Designing a Minibinder for Phosphoglycolate Phosphatase

The target is a bacterial phosphoglycolate phosphatase.

Target sequence: MKVYDSYLFDADGTLFDTVDLICTCFDYISQKYANITVDRATIISGIGAPLRSQLITHLGPELDHEVILSDYLHYQLSIMEDKITPFPHVTETLAALKNAGKKLAVVTSRRRLSLDKILDATDTAKYFDVLITPEDTLKHKPEPEPALKAMALLGADRSSTVFTGDAHYDICSGASAGVDTIFVNWSHIERSSLPVQPTWAIDSLTELTLGLE

Starting binder sequence: MKNIVVAFEPKPIGKNDKEITYELEFYYESQVDLEDIAEIVEKYDSIELEAVYPDSFNSFSFFLYVEVKVPKDAVDEVDELVEELKEYLEDLD

Co-folded model of the target and the binder:
């Protein structure tokens, strides 16, 4: 794999594992409003659809889903610090890239307040030179603007920048910004379903450290 | 058919001697054009748009955040704005 000077990363699904958070929130809602348990594998298989659609699928259409959605979302925010963890090798990879003098940025669809909490809870804020959240741009992923803004703030060259992500939003945003893209194979979506093929696909973040000087 | 939208209670996030800043929060499931949001807020002479941005923290849950500054004697217009924004989001394709 090519070694880059600048590395842009999505947060959720790429650096931070949210599966336990999602499952915990569904357990809470399912017990509270329907007095049922939806098994973990079933919850995980529904990841990739809008949240309201997932709630209807698991709990049925007859409940007051506006109330349930609101409760789900407030509950999720209240436990987020406890349930979001880095994927394997995140900290070691980010440290290795920084020690090699690389420029690192987060480019996420997550609002700044929420991102800051995750970065603090996982002790990863110190690795990033730039954070781009929806507050920072007028256009959002899959548009190229968030990636372009991160690059401008990093002083990054298109030919030596890579955007790593787990969804079409990331791969399309990076490709449209004219940078190489990396798809992470631990994504909940199939690589074959991407409308634009990534430059690379990886099974472990440690692949980014190969060839570092 | 109207989209599902949840409009949350406006949250005061700042104030000074004359003005209050509110965070308006909406859950929605459609694409939103942020320029349309800005145009709607501009209809309200007393209300100043501070920020507008989406939030998605799992790629499947979408929120719209609209931060507005309003004089203390015009806070009733915030409720009107929230209703108009909710209707706009409900009518998206």
């Amino acid at each position: 794999m090519k070694v880059y000077d600048s590395y842009l990363f999505d947060a959720d699904g790429t650096l931070f594992d949210t599966v336990d958070l999602i499952c915990t929130c569904f357990d809470y809602i399912s017990q509270k409003y329907a007095n049922i348990t939806v098994d973990r594998a079933t919850i995980i298989s529904g990841i990739g659809a809008p949240l309201r659609s997932q709630l209807i699928t698991h709990l049925g259409p007859e409940l007051d889903h506006e109330v349930i959605l609101s409760d789900y979302l407030h509950y999720q925010l209240s436990i987020m610090e406890d349930k979001i963890t880095p994927f394997p090798h995140v900290t070691e990879t980010l440290a290795a890239l920084k020690n090699a003098g690389k420029k690192l940025a987060v480019v996420t669809s997550r609002r700044r307040l929420s991102l800051d909490k995750i970065l603090d809870a996982t002790d990863t804020a110190k690795y990033f030179d730039v954070l781009i959240t929806p507050e920072d741009t007028l256009k959002h992923k899959p548009e190229p603007e968030p990636a372009l803004k991160a690059m401008a703030l990093l002083g990054a060259d298109r030919s030596s920048t890579v955007f790593t992500g787990d969804a079409h939003y990331d791969i399309c945003s990076g490709a449209s910004a004219g940078v190489d893209t990396i798809f992470v194979n631990w994504s909940h979506i199939e690589r074959s379903s991407l409308p634009v093929q990534p430059t690379w696909a990886i099974d472990s973040l440690t692949e980014l450290t190969l060839g570092l000087e | 058919m109207k989209n599902i939208v949840v409009a949350f209670e406006p949250k005061p996030i700042g104030k000074n001697d004359k003005e209050i800043t509110y965070e308006l929060e909406f859950y929605y499931e459609s694409q939103v054009d942020l320029e349309d949001i800005a145009e709607i807020v501009e209809k309200y002479d007393s209300i100043e748009l501070e920020a507008v941005y989406p939030d998605s923290f799992n790629s499947f849950s979408f929120f719209l955040y609209v931060e507005v500054k309003v004089p203390k004697d015009a806070v009733d217009e915030v409720d009107e704005l929230v209703e108009e924004l909710k209707e706009y989001l409900e009518d998206l394709d």

All structures and mutation effects described here are computed predictions, not measurements.

Q: The binder's V6 sits in a loop against the target's L69. Is the V6K mutant predicted to bind more strongly than the starting design?

A: No, it appears to bind more weakly, and the starting design remains the incumbent, the best so far. The mutant cannot be placed reliably on the target. A charged lysine is probably a poor substitute for valine beside a hydrophobic leucine.

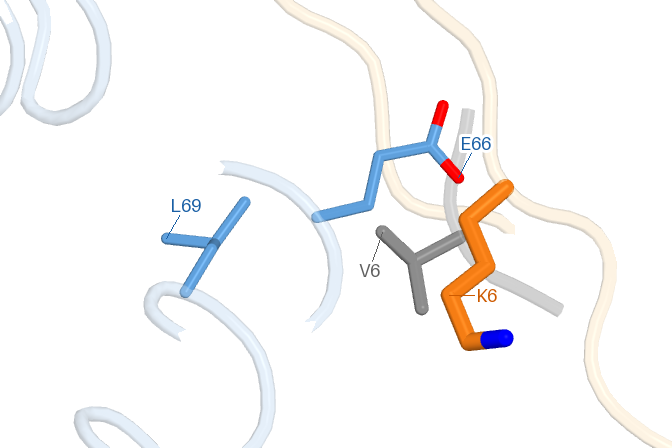
V6K near the target's E66 and L69, with the old side chain in gray, the new one in orange and target residues in blue. Throughout, dashed lines are the polar contacts of just the one model drawn; only those that persist from model to model count as bonds in the text.

Q: E23, on the binder's second strand, forms a salt bridge with the target's R111. Is E23N expected to hurt binding?

A: Yes, predicted binding suffers, and the incumbent stays. No dependable complex emerges. Asparagine is shorter than glutamate and uncharged, so losing the salt bridge is the likely cost.

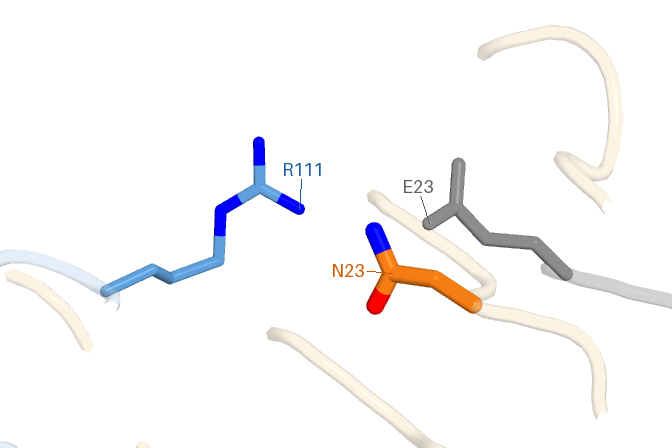
E23N beside the target's R111.

Q: The binder's loop residue I4 rests against the target's R52, and P54, on its third strand, meets the target's P134 and H140. Is I4D with P54W a predicted gain, loss or neutral change?

A: A large loss, so neither mutation is kept. The binding mode becomes uncertain. Tryptophan may be too bulky for the proline's place, or aspartate may miss isoleucine's nonpolar contact, but their effects cannot be separated.

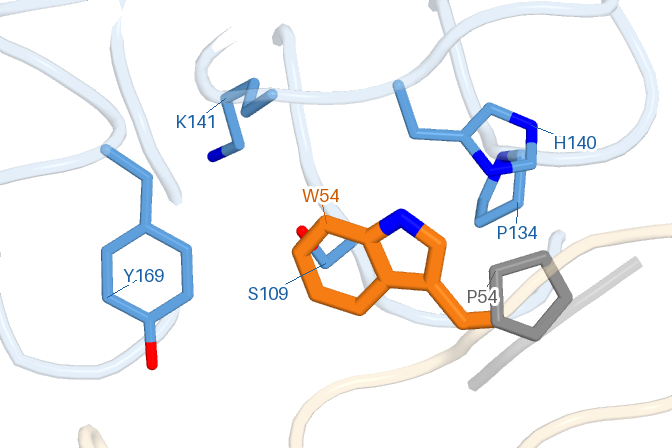
P54W among the target's S109, P134, H140, K141 and Y169.

Q: Y27, on the binder's second strand, lies against the target's L69 and L73. Is Y27T, combined with P54I beside the target's P134 and H140, predicted to strengthen binding?

A: No, binding appears far weaker, and the incumbent holds. The mutant has no trustworthy placement. Threonine probably cannot cover the leucines as a ring does, though replacing the proline could be equally responsible.

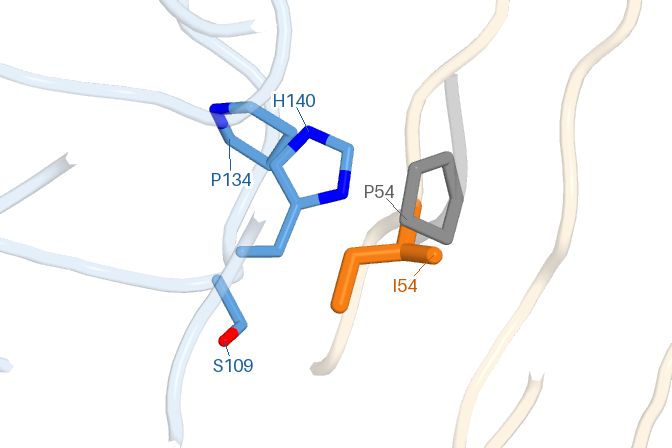
P54I near the target's S109, P134 and H140.

Q: Y65, on the binder's fourth strand, leans on the target's R111. Would Y65F, together with P54S at the target's P134 and H140, be expected to harm binding?

A: Yes, predicted binding suffers greatly, and both are discarded. The modelled arrangement is unreliable. Every mutant lacking P54 has fared badly, which hints that its compact, rigid ring matters. Each carries a second mutation, however, here the removal of the Y65 hydroxyl.

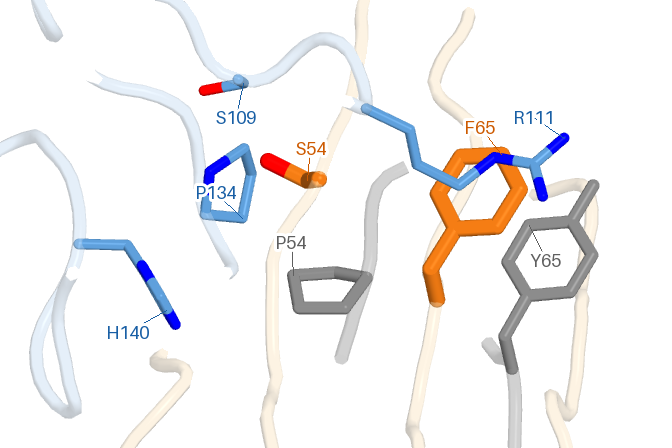
P54S and Y65F with the target's S109, R111, P134 and H140.

Q: On the binder's third strand, Y53 contacts the target's R111, P134 and E135, while F57 contacts the target's Q76 and R110. How would you label Y53A with F57M for predicted binding: gain, loss or neutral?

A: Loss, leaving the incumbent unchanged. No convincing complex is found. Both mutations remove an aromatic ring, plausibly reducing the surface buried against the target, but neither can be blamed individually.

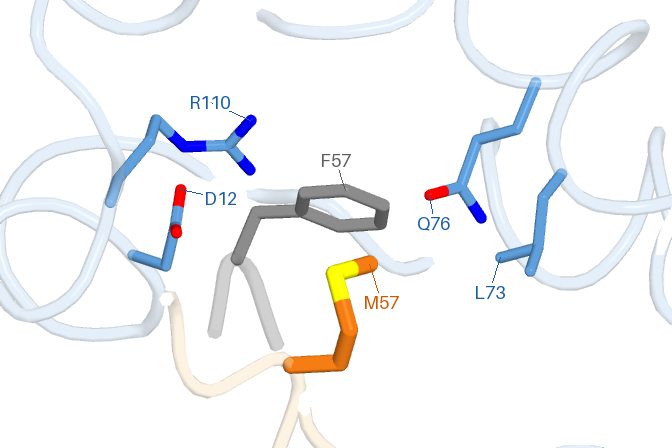
F57M, with the mutant laid onto the earlier design's pose, near the target's D12, L73, Q76 and R110.

Q: The binder's loop residue F8 touches the target's L73 and H74. Is the F8Q mutant predicted to bind more strongly?

A: No, it appears comparable, and F8 is retained. The glutamine makes no persistent contact with the target, which suggests that the phenylalanine contributes little in this design.

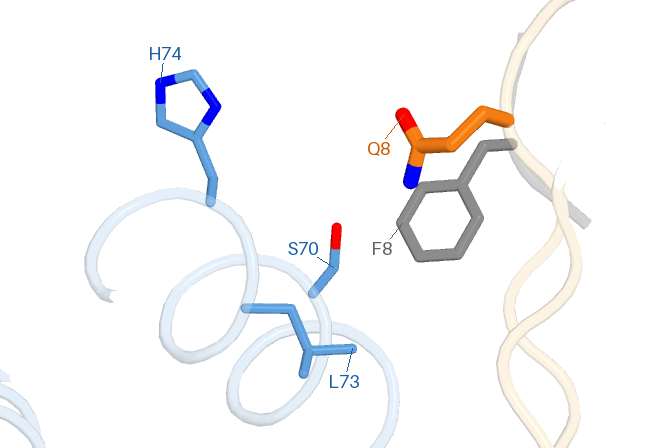
F8Q beside the target's S70, L73 and H74.

Q: The binder's I4 meets the target's R52, and its loop residue E29 only grazes the target's P50 and R52. Do I4M and E29R together hurt predicted binding?

A: Yes, severely, so the incumbent stays. The binder's position can no longer be assigned with confidence. Reversing the charge at position 29 could create repulsion with the target's R52, although the flexible methionine may also contribute.

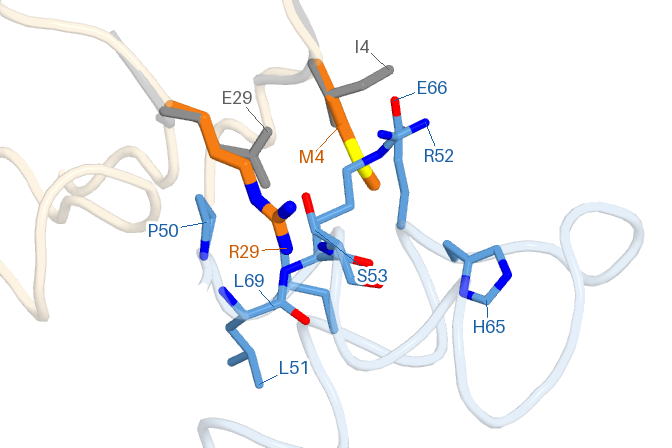
I4M and E29R, with the mutant laid onto the earlier design's pose, near the target's P50, L51, R52 and L69.

Q: I4K alone replaces the binder's isoleucine next to the target's R52. Is the predicted effect a gain, a loss or neutral?

A: Neutral, and it is not adopted. The lysine still lies against R52, despite bringing like charges close. The binder's Y27 gains contact with the target's R52, and its N58 hydrogen-bonds to the target's T18. Meanwhile its F8 and F60 lose the target's H74 and P50, respectively. These changes may roughly cancel.

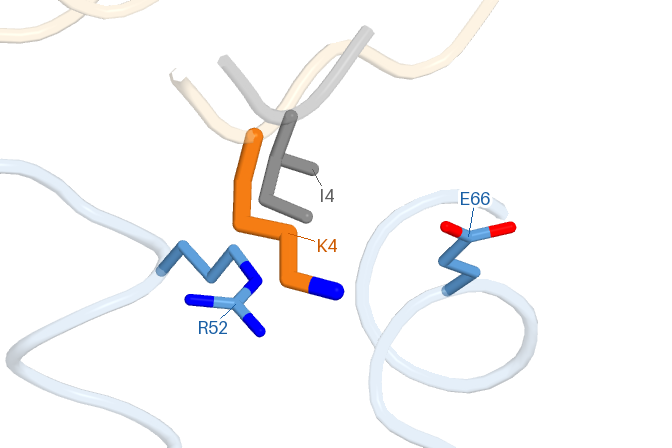
I4K near the target's R52 and E66.

Q: Y65E changes the binder's tyrosine that rests on the target's R111. Is stronger binding predicted?

A: No, it appears much weaker, and Y65 stays. The complex is left poorly defined. Although glutamate can pair with arginine, this position seems to need the tyrosine, perhaps for the broad surface it offers the arginine side chain.

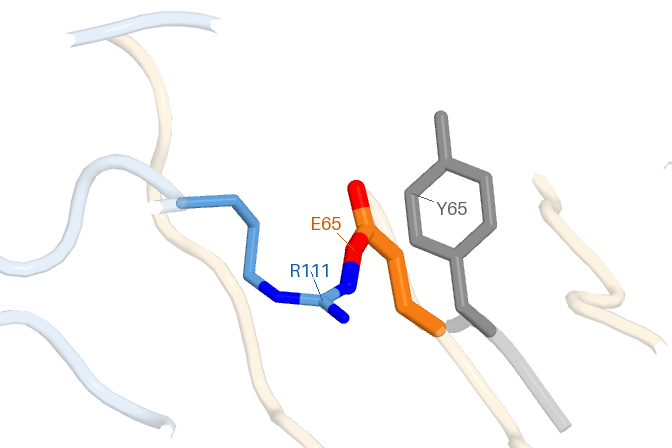
Y65E beside the target's R111.

Q: Y53M alters the binder residue that meets the target's R111, P134 and E135. Should we expect it to impair binding?

A: Yes, predicted binding declines, and the incumbent stands. The mutant has no reliable docking position. Methionine is hydrophobic but flexible and narrow, so it probably cannot reproduce the fit of a flat ring.

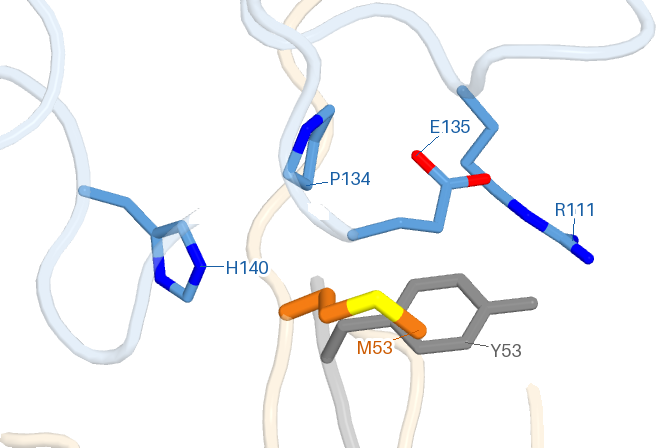
Y53M among the target's R111, P134, E135 and H140.

Q: I4P puts proline in the binder's loop where isoleucine touches the target's R52. Gain, loss or neutral for predicted binding?

A: A large gain, making this mutant the incumbent. P4 keeps the R52 contact, and the binder's F8 and F63 both now reach the target's L77. Proline restricts the backbone, so it may hold the loop in a shape that seats the binder better along the target helix bearing L77.

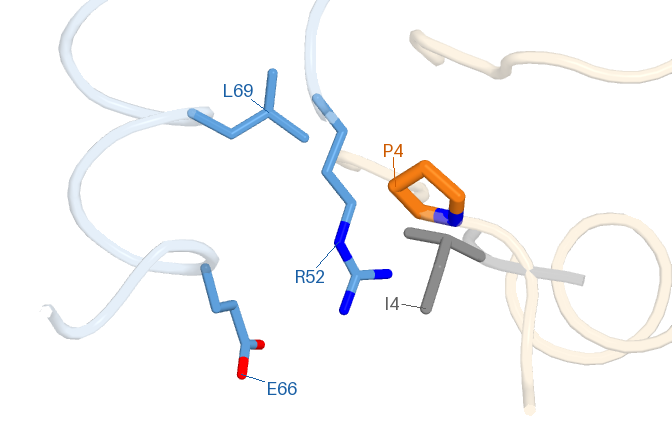
I4P near the target's R52, E66 and L69.

Q: With P4 in place, the binder's Y53 still contacts the target's R111, P134 and E135. Is Y53N predicted to bind more strongly than this incumbent?

A: No, it appears far weaker and is dropped. Of those target partners, asparagine keeps only E135, and the binder's F63 loses the target's L77. A small polar side chain apparently cannot span this patch, and the disturbance seems to spread across the interface.

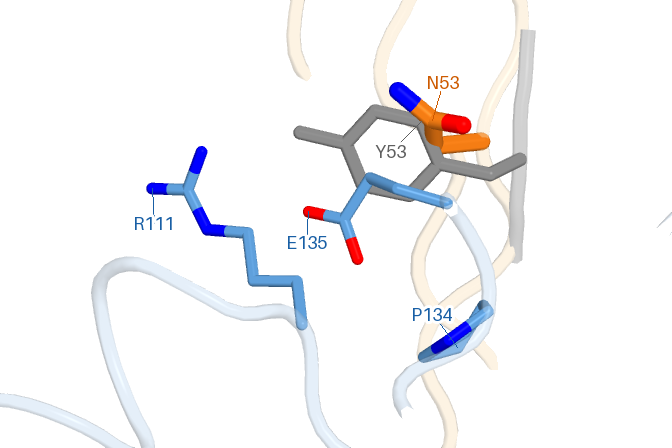
Y53N with the target's R111, P134 and E135.

Q: On the binder's third strand, S56 makes a backbone-to-backbone hydrogen bond with the target's S109, and F57 now contacts the target's D12, Q76, M80 and R110. Is S56E with F57V predicted to hurt binding?

A: Yes, binding appears to suffer, so I4P remains the incumbent. E56 keeps the backbone bond and adds another hydrogen bond to S109, but V57 meets only the target's L73, and the binder shifts. Its D55 gains a salt bridge to the target's R111, and its N58 and S61 bond to the target's backbone at A49 and L51. However, its V6 leaves the target's S70 and L73, and its F8 leaves L77. The new polar contacts may not repay the lost packing, though neither mutation is tested alone.

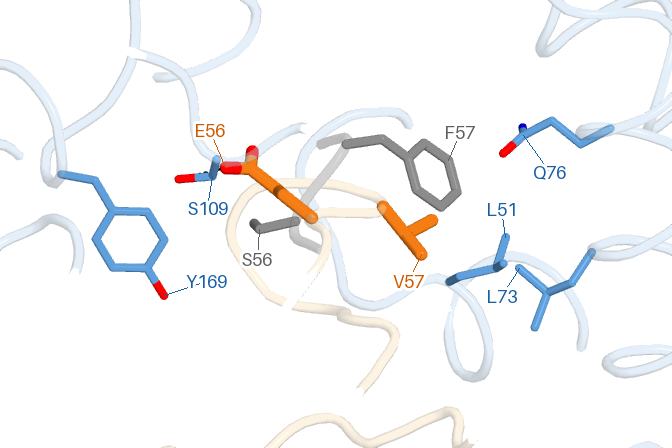
F57V and S56E, with the old binder laid onto the new pose, near the target's L51, L73, Q76, S109 and Y169.

Q: The binder's Y27 now touches the target's L51, L69 and L73. Its third-strand D55 lies against the target's R110 and R111 and hydrogen-bonds to the R111 backbone. Would you call Y27W with D55E a predicted gain, loss or neutral change?

A: Gain, and both join P4 in the incumbent. Each new residue keeps its predecessor's partners. Elsewhere, the binder's E29 loses a hydrogen bond to the backbone of the target's R52, and its P54 loses the target's P134. The contacts alone do not explain the improvement. Tryptophan might cover the leucines more fully, or glutamate might reach the arginines more comfortably.

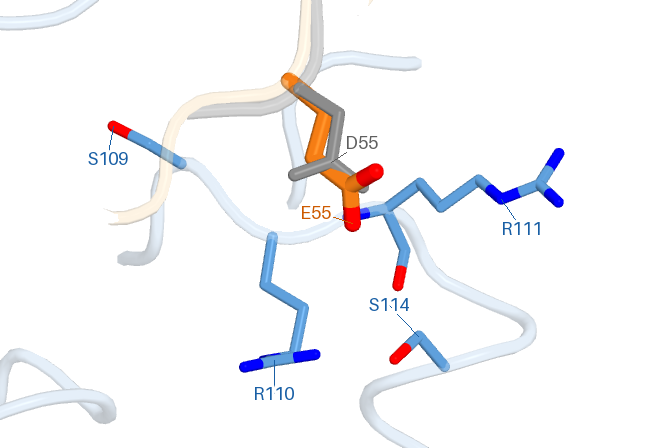
D55E beside the target's S109, R110, R111 and S114.

Q: Y53F removes the hydroxyl from the binder's tyrosine at the target's R111, P134 and E135. Is this mutant predicted to bind more strongly?

A: No, it appears comparable, and Y53 is kept. Phenylalanine preserves the same contacts. Since methionine and asparagine both fare worse than tyrosine, the aromatic ring seems to matter more than the hydroxyl.

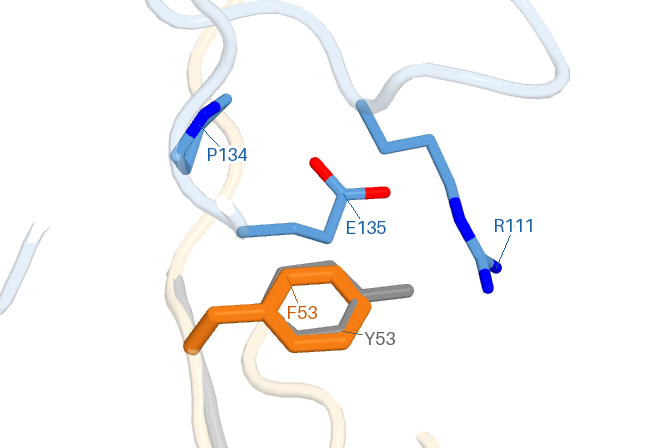
Y53F with the target's R111, P134 and E135.

Q: The binder's S56 bonds backbone to backbone with the target's S109, and N58, on the same strand, just brushes the target's Y169. Are S56Q and N58Q together expected to hurt binding?

A: No, they are predicted to help, and both enter the incumbent. Q56 retains the backbone bond, and also rests against and hydrogen-bonds to Y169. Q58 only skims the target's T18, I22, I47 and G48. The binder's F57 trades the target's R110 for T18, L21 and I22, while its F60 loses the target's G48 and its E29 loses a bond to the target's L51 backbone. Glutamine's reach at position 56 and a more hydrophobic seat for F57 are plausible reasons, but the credit belongs to the pair.

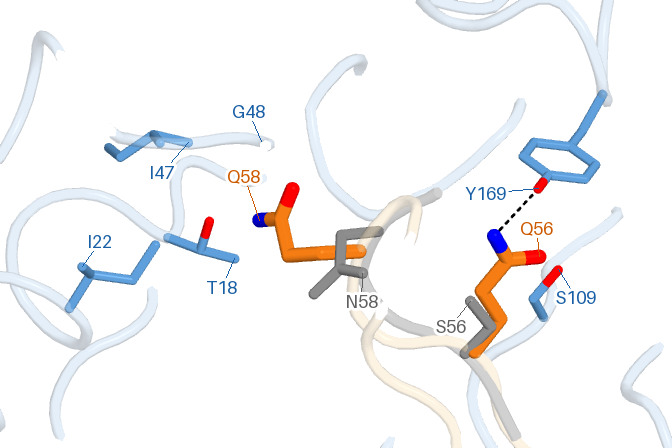
S56Q and N58Q near the target's T18, I22, I47, G48, S109 and Y169.

The best design overall carries I4P, Y27W, D55E, S56Q and N58Q. It has a confidently modelled interface and is predicted to bind far better than the starting design.

Final binder sequence: MKNPVVAFEPKPIGKNDKEITYELEFWYESQVDLEDIAEIVEKYDSIELEAVYPEQFQSFSFFLYVEVKVPKDAVDEVDELVEELKEYLEDLD

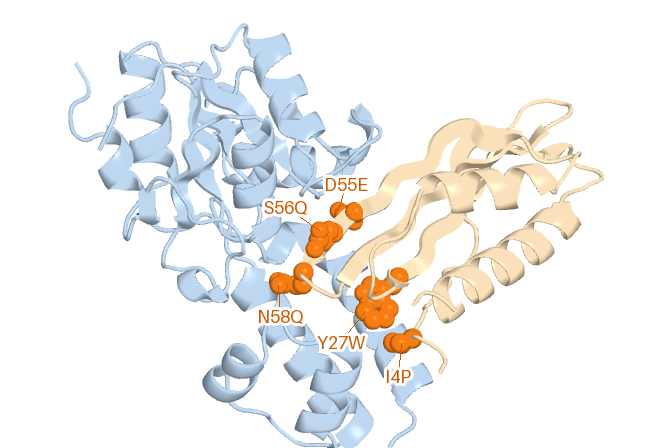
The final complex, with the target in pale blue, the binder in pale orange and side chains that differ from the start as orange spheres.

For this target, the predictions favor a binder that surrounds R111 with acidic and aromatic side chains. The binder's E23 supplies the salt bridge, Y65 rests against the arginine, and an aromatic ring at position 53 extends to the target's P134 and E135. The binder's E55 lies along the target's R110 and R111, and its Q56 links the target's S109 and Y169.

They also favor nonpolar cover for the target's L51, L69, L73 and L77, provided by the binder's V6, W27 and F63, with F8 apparently dispensable in the starting design. The binder's F57 sits among the target's T18, L21, I22, Q76 and M80. Proline at binder position 4, beside the target's R52, gives the clearest predicted benefit from a single mutation.

The changes to avoid in the binder, by these predictions, are lysine at position 6, removing the charge at 23, non-aromatic residues at 53 and glutamate at 65. Replacing P54, shrinking the side chains at 27 or 57, and arginine at 29 also look risky, although that evidence comes only from paired mutations.